# Designing a minibinder for an acidic helix of archease

This site on archease from Actinomycetes posed a problem of mixed chemistry. Along one helix, acidic side chains lay among exposed hydrophobic groups, with a lysine on a nearby strand. A binder had to cover the nonpolar surface without leaving the neighbouring charges cut off from water and unpaired.

Target sequence: MGRRPARGHRRVPHTADVRIEAWAPDREGCVAQAVAALVDSFVDPGRAEPDGRAAFRLPAGEDPDLLVGVLDEVIFRLETEGVLPLATEVRPTDDGGLRVEWRIVHADAVEATGAVPKAVSLHGLRFAPDGDGWSCAVTLDV

Starting binder, 82 residues: VELRDFRLMMRYISNLKDDPKKQKKLAEKLREKYGGVVEDVPGFDIDSPESIEFYKKQYEKDFKHPPSFRAFREIFKEVLNQ

Predicted starting complex, target first:
Amino acid sequence: MGRRPARGHRRVPHTADVRIEAWAPDREGCVAQAVAALVDSFVDPGRAEPDGRAAFRLPAGEDPDLLVGVLDEVIFRLETEGVLPLATEVRPTDDGGLRVEWRIVHADAVEATGAVPKAVSLHGLRFAPDGDGWSCAVTLDV
Amino acid sequence: VELRDFRLMMRYISNLKDDPKKQKKLAEKLREKYGGVVEDVPGFDIDSPESIEFYKKQYEKDFKHPPSFRAFREIFKEVLNQ
Repeated sequence: MGRRPARGHRRVPHTADVRIEAWAPDREGCVAQAVAALVDSFVDPGRAEPDGRAAFRLPAGEDPDLLVGVLDEVIFRLETEGVLPLATEVRPTDDGGLRVEWRIVHADAVEATGAVPKAVSLHGLRFAPDGDGWSCAVTLDV
Repeated sequence: VELRDFRLMMRYISNLKDDPKKQKKLAEKLREKYGGVVEDVPGFDIDSPESIEFYKKQYEKDFKHPPSFRAFREIFKEVLNQ
């Protein structure tokens, strides 16, 4: 026999979600911190040192689209190349996009501490100026 | 299919550009399970919203039951890992 109250309700989670937040004095620094927050949500880099580099661009877009595009690239590179960024540099391009440079490590060289993200969710996405700097909040579908 | 998800799908497909065996295997699995094929297409420009929208519409016409990005990604990983 169930031991619940005679009346009640609850939410049954559809998927497990993780929420990360990041901030910095400028937009590009906030993007770099968001990458670090994403990686730290499921690994402990310990004392691992970078063992490679990667770079990519995003075309012109609105700020939330640019942030999501960078975070999408983390998941893409993890899945196709087995690498994770340990250091992130972000620069705006003249056409309104971003250039991102990473120092990377093989994922098997770091310890997993959480569920590997399957996707960056747009639900509850925030990325905007916040006081004297920038902040973001991002939900990860794990 | 959302524009972002289609762009991601095309980026995953482009990762196989130098591996025609895996390209063929991916196409076979997609055709069997979802009734359509998505392939690397000459003229597709991942940096052009107009190009993405145009080819997304063609993709939606080609699939009987288009996969979600998550479903596509699982099939991609099967092909990648054999």

All structures and binding outcomes here were predictions from a modelled interface, not measurements.

The starting binder docked through helices 1 and 4. On helix 1, Arg4, Arg11 and Tyr12 met the target's Asp72, Glu73 and Glu79, respectively. On helix 4, Arg70 and Arg73 paired with the target's Asp141 and Glu79. All replacements were in the binder. Each candidate was compared with the parent, the best design so far, and its replacements were carried forward only if it became the new parent.

## 1. Positions 12 and 15

Changing tyrosine 12 to asparagine and asparagine 15 to histidine weakened predicted binding. Both original residues had rested against target Phe76 and Thr80, and the tyrosine had hydrogen-bonded to target Glu79. Asparagine was probably too short to do the same, but the candidate had no reliable pose, and neither replacement was isolated.

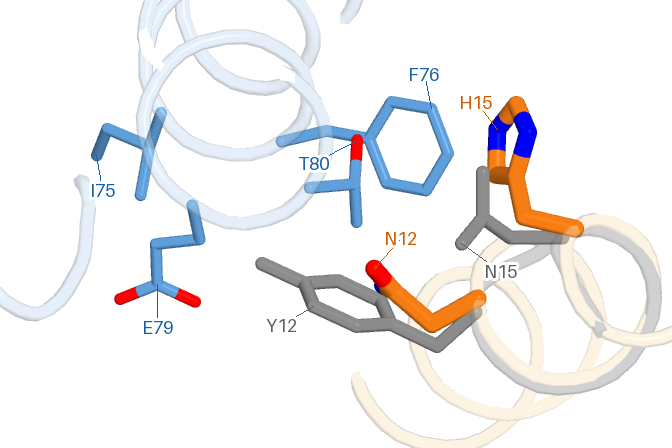
Tyrosine 12 to asparagine and asparagine 15 to histidine, overlaid on the parent's pose, with old side chains gray, new ones orange and target Phe76, Glu79 and Thr80 blue. These views use one predicted model apiece and draw its polar contacts as dashes; the text follows the consensus of the predictions, so the two can differ.

## 2. Positions 73 and 80

The candidate combining arginine 73 to leucine with leucine 80 to phenylalanine scored below the parent. Arg73 had formed a salt bridge with target Glu79 and leaned on target Lys118, while Leu80 only grazed the surface. The new pose was uncertain, though losing the charge pair was a plausible cause.

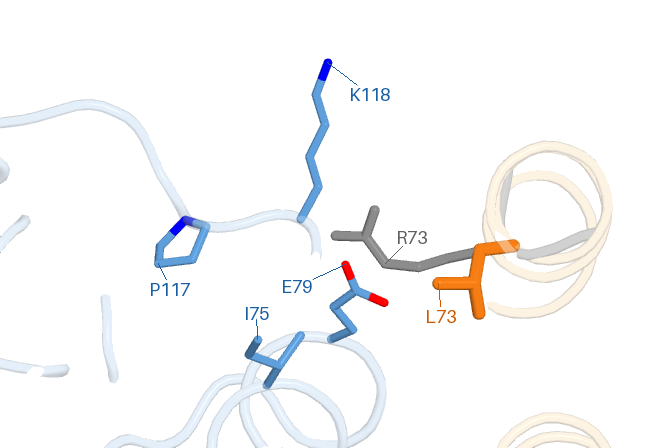
Arginine 73 to leucine, overlaid on the parent's pose near target Glu79 and Lys118.

## 3. Positions 8 and 73

Together, leucine 8 to phenylalanine and arginine 73 to proline were predicted to destabilize the complex severely. Leu8 had sat against target Asp72, where a ring might crowd. Proline could not pair with target Glu79 and, lacking an amide hydrogen, may have disrupted helix 4. No dependable pose emerged to test either idea.

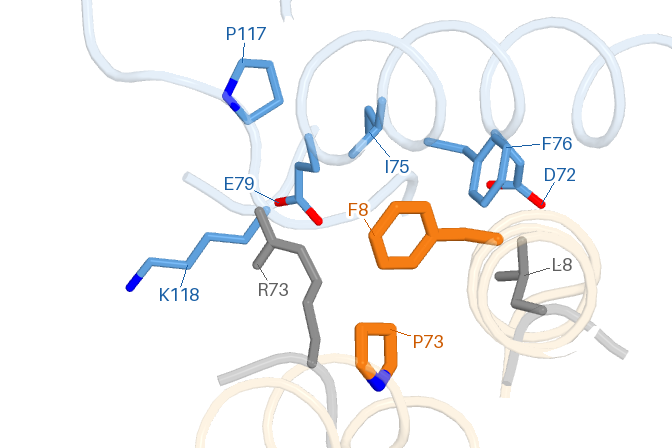
Leucine 8 to phenylalanine and arginine 73 to proline, overlaid on the parent's pose near target Asp72, Glu79 and Lys118.

## 4. Position 11

The predicted effect of arginine 11 to isoleucine was negative. The arginine had paired with target Glu73 and lain against target Phe76, close to the like charge of target Arg77. The model could not place this candidate securely, but the result suggested that escaping repulsion did not repay the lost salt bridge.

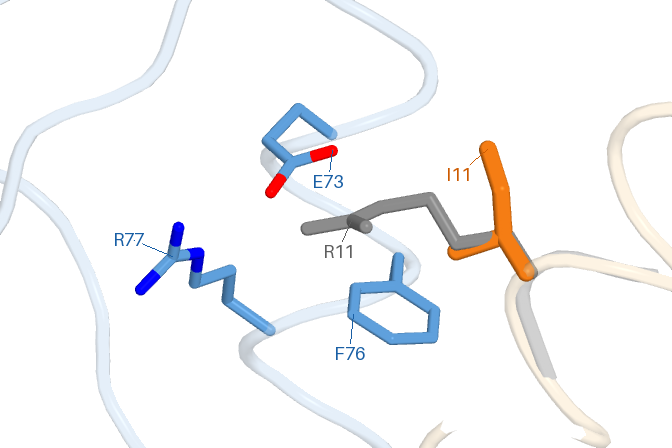
Arginine 11 to isoleucine, overlaid on the parent's pose beside target Glu73, Phe76 and Arg77.

## 5. Positions 12 and 73

With tyrosine 12 to glutamate and arginine 73 to tyrosine, the candidate was far less likely to bind, by the model. Both original side chains had been polar partners of target Glu79. Removing a positive charge and adding a negative one near that carboxylate probably caused repulsion, although the geometry remained unresolved.

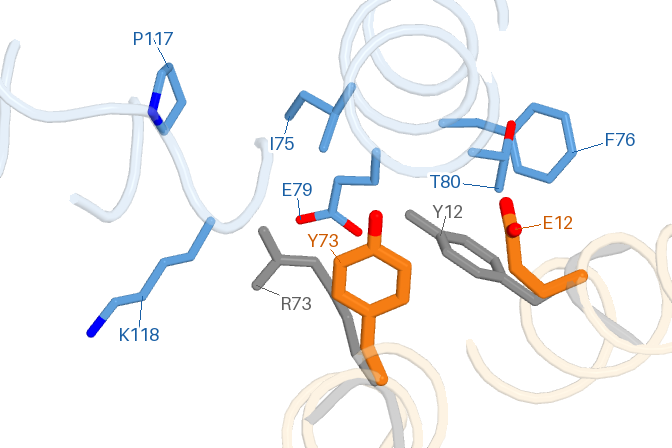
Tyrosine 12 to glutamate and arginine 73 to tyrosine, overlaid on the parent's pose around target Phe76, Glu79 and Lys118.

## 6. Positions 11 and 70

Arginine 11 to lysine and arginine 70 to lysine strengthened predicted binding, and this candidate became the parent. Lys11 kept the salt bridge to target Glu73 and the contact with target Phe76, while Lys70 still paired with target Asp141. The close approaches to target Arg77 and Lys118 disappeared. Lysine's smaller charged group may have eased repulsion at either position or both.

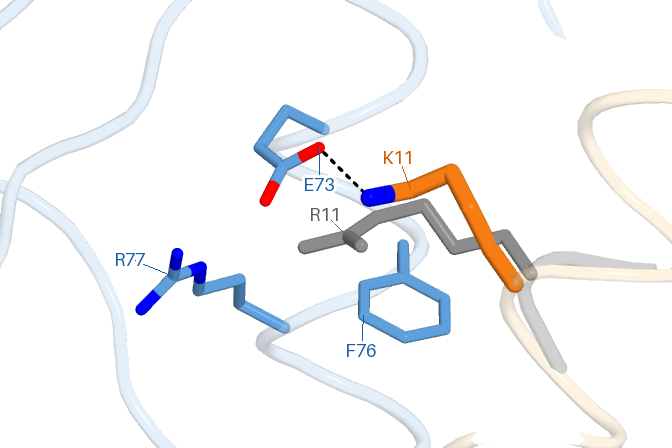
Arginine 11 to lysine, with target Glu73, Phe76 and Arg77.

## 7. Positions 4 and 73

A candidate carrying arginine 4 to serine and arginine 73 to proline scored far below the parent. Arg4 had touched target Val68, paired with target Asp72 and hydrogen-bonded to the backbone of target Val120. Serine presumably lacked that reach, while proline removed a charged partner of target Glu79. The model found no convincing arrangement.

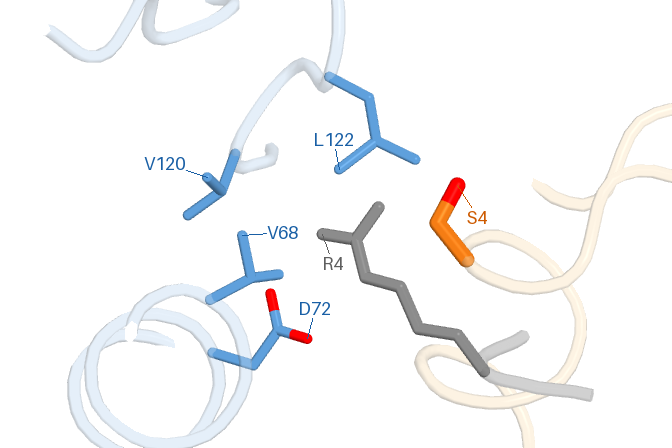
Arginine 4 to serine, overlaid on the parent's pose near target Val68, Asp72 and Val120.

## 8. Positions 12 and 46

Predicted binding was much weaker after tyrosine 12 to phenylalanine and isoleucine 46 to histidine. Phenylalanine lacked the hydroxyl that had bonded to target Glu79, whereas Ile46, in a loop, had only brushed target Pro59. The hydroxyl was the likelier cause, but this pair, with its uncertain pose, could not establish that.

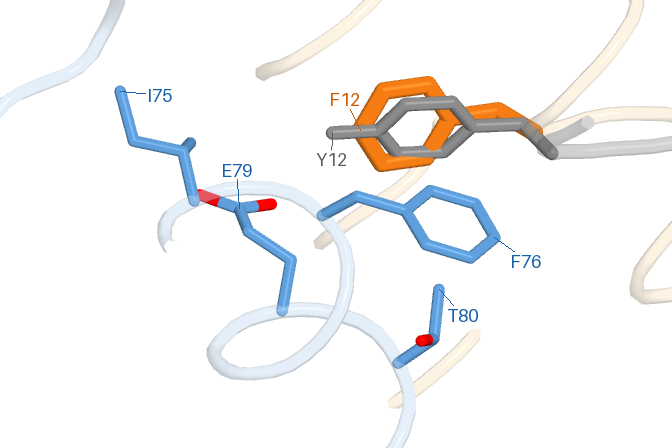
Tyrosine 12 to phenylalanine, with target Phe76, Glu79 and Thr80.

## 9. Positions 7 and 11

Changing arginine 7 to tyrosine and lysine 11 to phenylalanine had a strongly negative predicted effect. Arg7 had skimmed target Arg57, Leu58 and Pro59, and Lys11 had paired with target Glu73. No trustworthy pose resulted, but the loss fitted a need for positive charge at binder position 11.

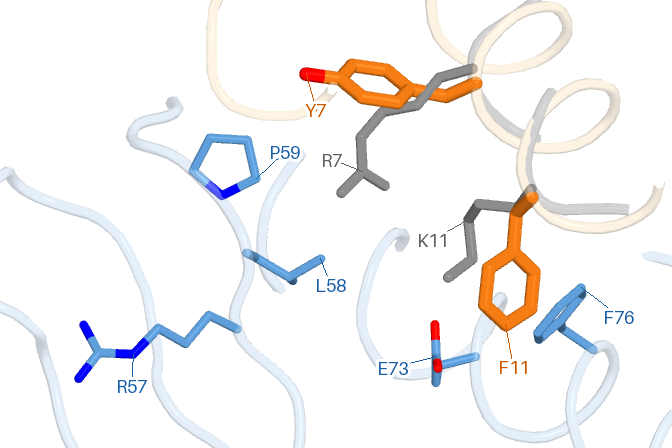
Arginine 7 to tyrosine and lysine 11 to phenylalanine, overlaid on the parent's pose near target Pro59, Glu73 and Phe76.

## 10. Position 70

Lysine 70 to valine left predicted binding about the same, so the parent stayed. Valine gave up the salt bridge to target Asp141 and settled against target Lys118. Elsewhere, binder Asn15 gained contact with target Phe76, and binder Tyr12 lost contact with target Thr80. The bridge appeared dispensable, or the new packing offset its loss.

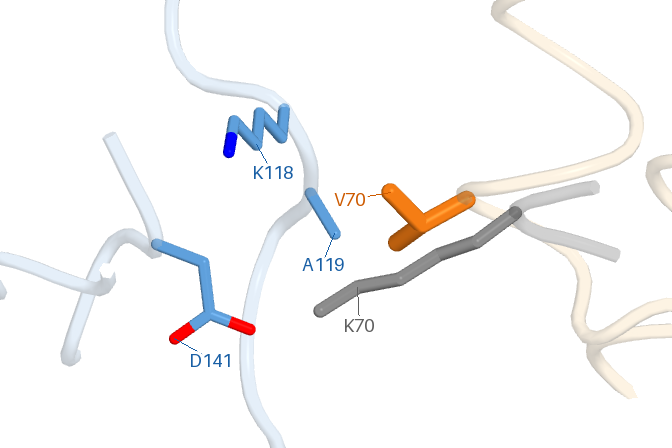
Lysine 70 to valine, with target Lys118, Ala119 and Asp141.

## 11. Positions 47 and 77

Aspartate 47 to leucine, paired with lysine 77 to arginine, was predicted to destabilize the complex. The loop residue lost its faint contact with target Arg57 and Pro59, while binder Arg77, like the lysine, scarcely reached target Glu79. Helix 1 actually gained packing, so the contacts did not explain the decline.

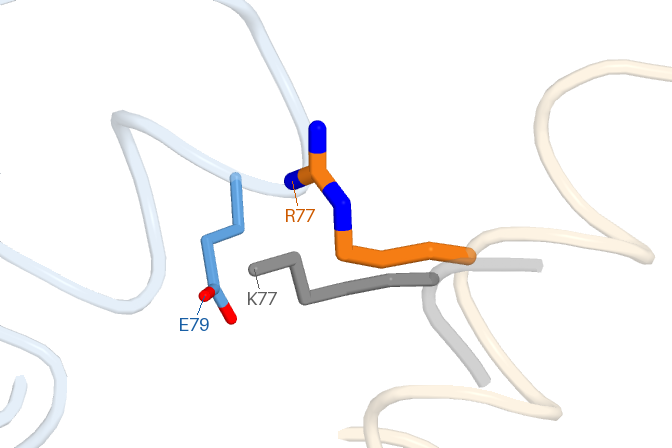
Lysine 77 to arginine, beside target Glu79.

## 12. Position 80

With leucine 80 to arginine, the candidate scored roughly level with the parent and was not kept. Leucine had lightly touched target Glu79 and Thr80, and arginine added a hydrogen bond to that glutamate's backbone. Competition from water may have left the bond with little net value.

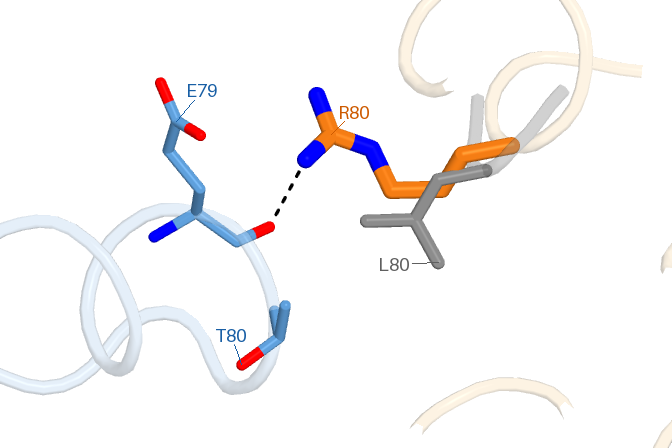
Leucine 80 to arginine, with target Glu79 and Thr80.

## 13. Position 77

Lysine 77 to leucine was predicted to stabilize the complex and was carried forward. Where lysine had hardly met target Glu79, leucine packed against it, although binder Tyr12 lost contact with target Thr80. Glutamate has a nonpolar stem beneath its charge, and covering that stem may have supplied the gain.

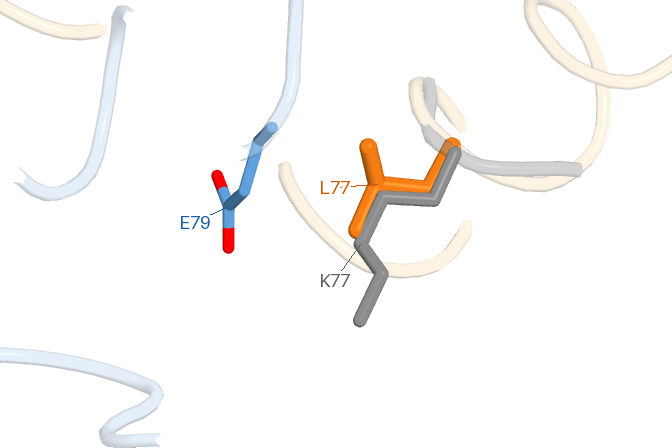
Lysine 77 to leucine, beside target Glu79.

## 14. Positions 4 and 11

Arginine 4 to proline and lysine 11 to leucine made binding far less likely, by the model. The pair removed the charges that had linked helix 1 to target Asp72 and Glu73, and proline could not donate a hydrogen bond to target Val120. Either replacement could have contributed, and the docking was left undetermined.

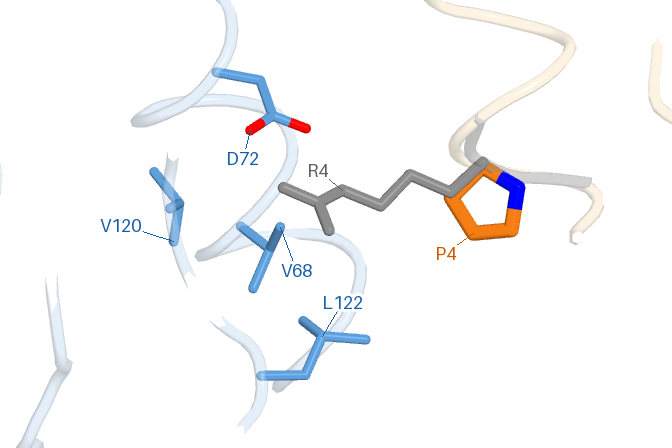
Arginine 4 to proline, overlaid on the parent's pose near target Val68, Asp72 and Val120.

## 15. Positions 47 and 80

The candidate with aspartate 47 to asparagine and leucine 80 to lysine scored above the parent and succeeded it. Asn47 remained marginal to the interface. Lys80 preserved the packing against target Thr80 and added a hydrogen bond to its backbone. Helix 1 also gained contacts, including a bond from Arg7 to the backbone of target Arg57, while binder Arg73 lost packing against target Glu79. Neither replacement could be credited alone.

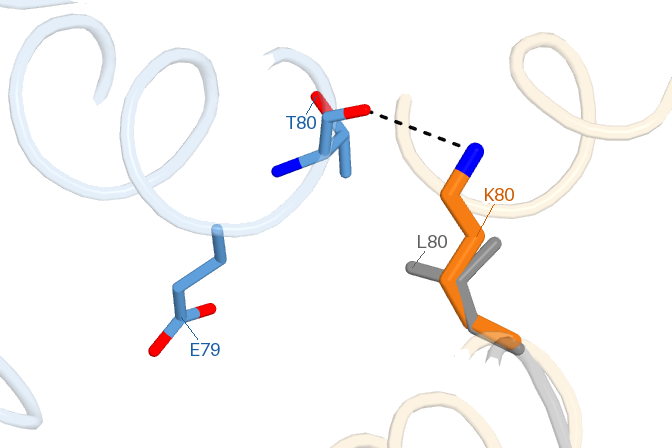
Leucine 80 to lysine, with target Glu79 and Thr80.

## 16. Position 12

On its own, tyrosine 12 to phenylalanine greatly weakened predicted binding. The ring still lay against target Phe76 and Thr80, but the hydrogen bond to target Glu79 was gone. Binder Asn15 also lost contact with target Phe76, and binder Lys80 its bond to target Thr80. This replacement isolated the hydroxyl, which seemed to help align the surrounding interface.

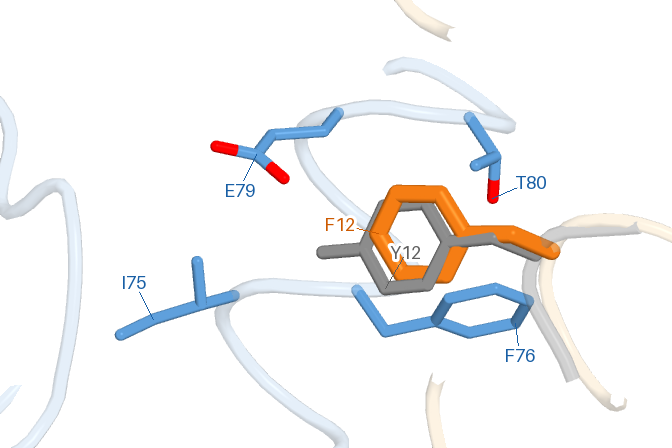
Tyrosine 12 to phenylalanine, with target Ile75, Phe76, Glu79 and Thr80.

## 17. Positions 4 and 47

The predicted effect of arginine 4 to lysine with asparagine 47 to aspartate was negative. Lys4 kept the salt bridge to target Asp72 but lost the backbone bond to target Val120, suggesting that serving both took arginine's branched guanidinium group. The reversal at position 47 left its light contacts unchanged, yet may have shared the blame.

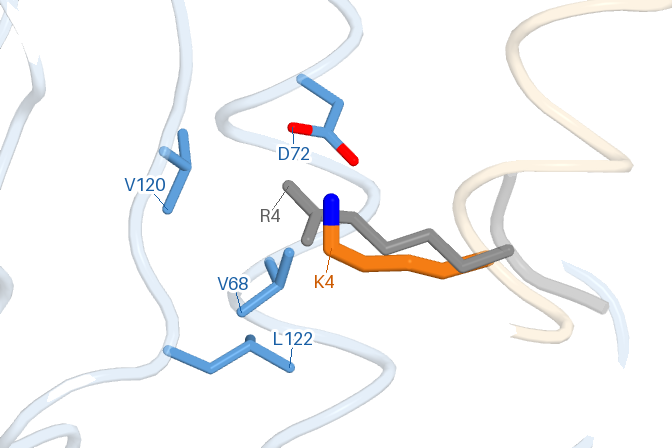
Arginine 4 to lysine, with target Val68, Asp72, Val120 and Leu122.

## 18. Position 80

Lysine 80 to histidine was predicted to be about neutral, and the lysine stayed. Histidine reproduced both the packing and the backbone hydrogen bond at target Thr80, so a full positive charge was probably unnecessary there.

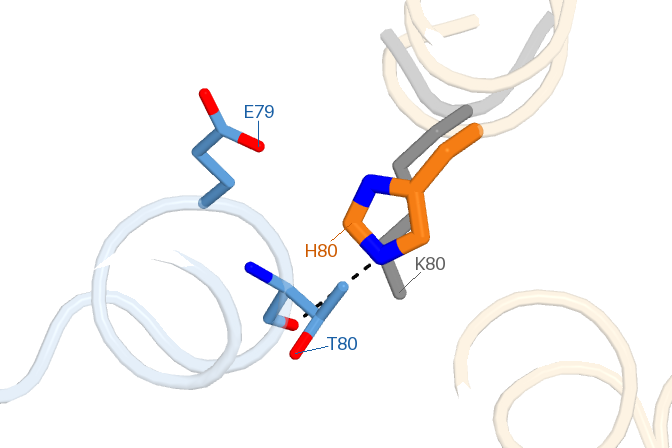
Lysine 80 to histidine, with target Glu79 and Thr80.

## 19. Positions 2 and 73

Glutamate 2 to serine and arginine 73 to lysine gave stronger predicted binding, and both were kept. Neither residue at position 2 made a lasting target contact. Lys73 retained the salt bridge to target Glu79, added packing against it, and exchanged packing against target Lys118 for a hydrogen bond to its backbone. Binder Arg7 also settled onto target Pro59. Lysine may have fitted better, though removing the charge at position 2 could also have helped.

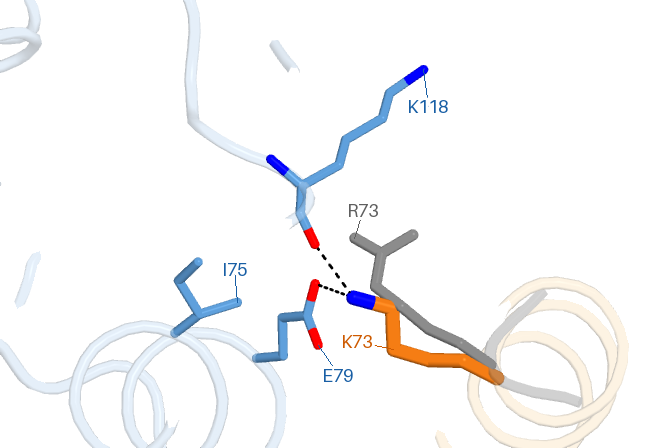
Arginine 73 to lysine, with target Ile75, Glu79 and Lys118.

## The best design and what the target favored

Candidate 19 was the best overall, scoring far above the start with a confidently modelled interface.

Final sequence: VSLRDFRLMMKYISNLKDDPKKQKKLAEKLREKYGGVVEDVPGFDINSPESIEFYKKQYEKDFKHPPSFKAFKEIFLEVKNQ

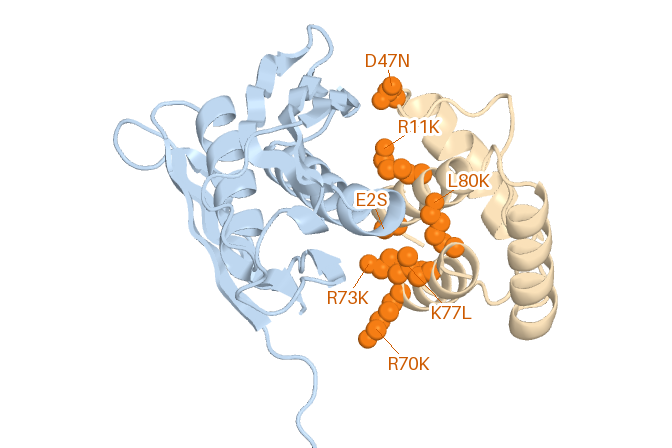
The final complex, with the target pale blue, the binder pale orange and side chains that differ from the start as orange spheres.

The predictions favored a polar partner for each of the target's Asp72, Glu73 and Glu79. On helix 1, that meant arginine at position 4 to span target Asp72 and the Val120 backbone, and lysine at position 11 to pair with target Glu73 while clearing target Arg77. The clearest preference was for tyrosine at position 12, with its ring on target Phe76 and its hydroxyl on target Glu79. Binder Leu8, Asn15 and Phe76 supplied supporting packing, though none was varied alone.

On helix 4, the model favored a positive side chain at position 73, with lysine in the best design, although every replacement there came paired with another. It preferred leucine to lysine at position 77, accepted lysine or histidine against target Thr80 at position 80, and tolerated valine at position 70. The changes to avoid, by these predictions, were losing the Tyr12 hydroxyl, putting proline into the contacting helices, and placing uncharged side chains at binder positions 4, 11 or 73.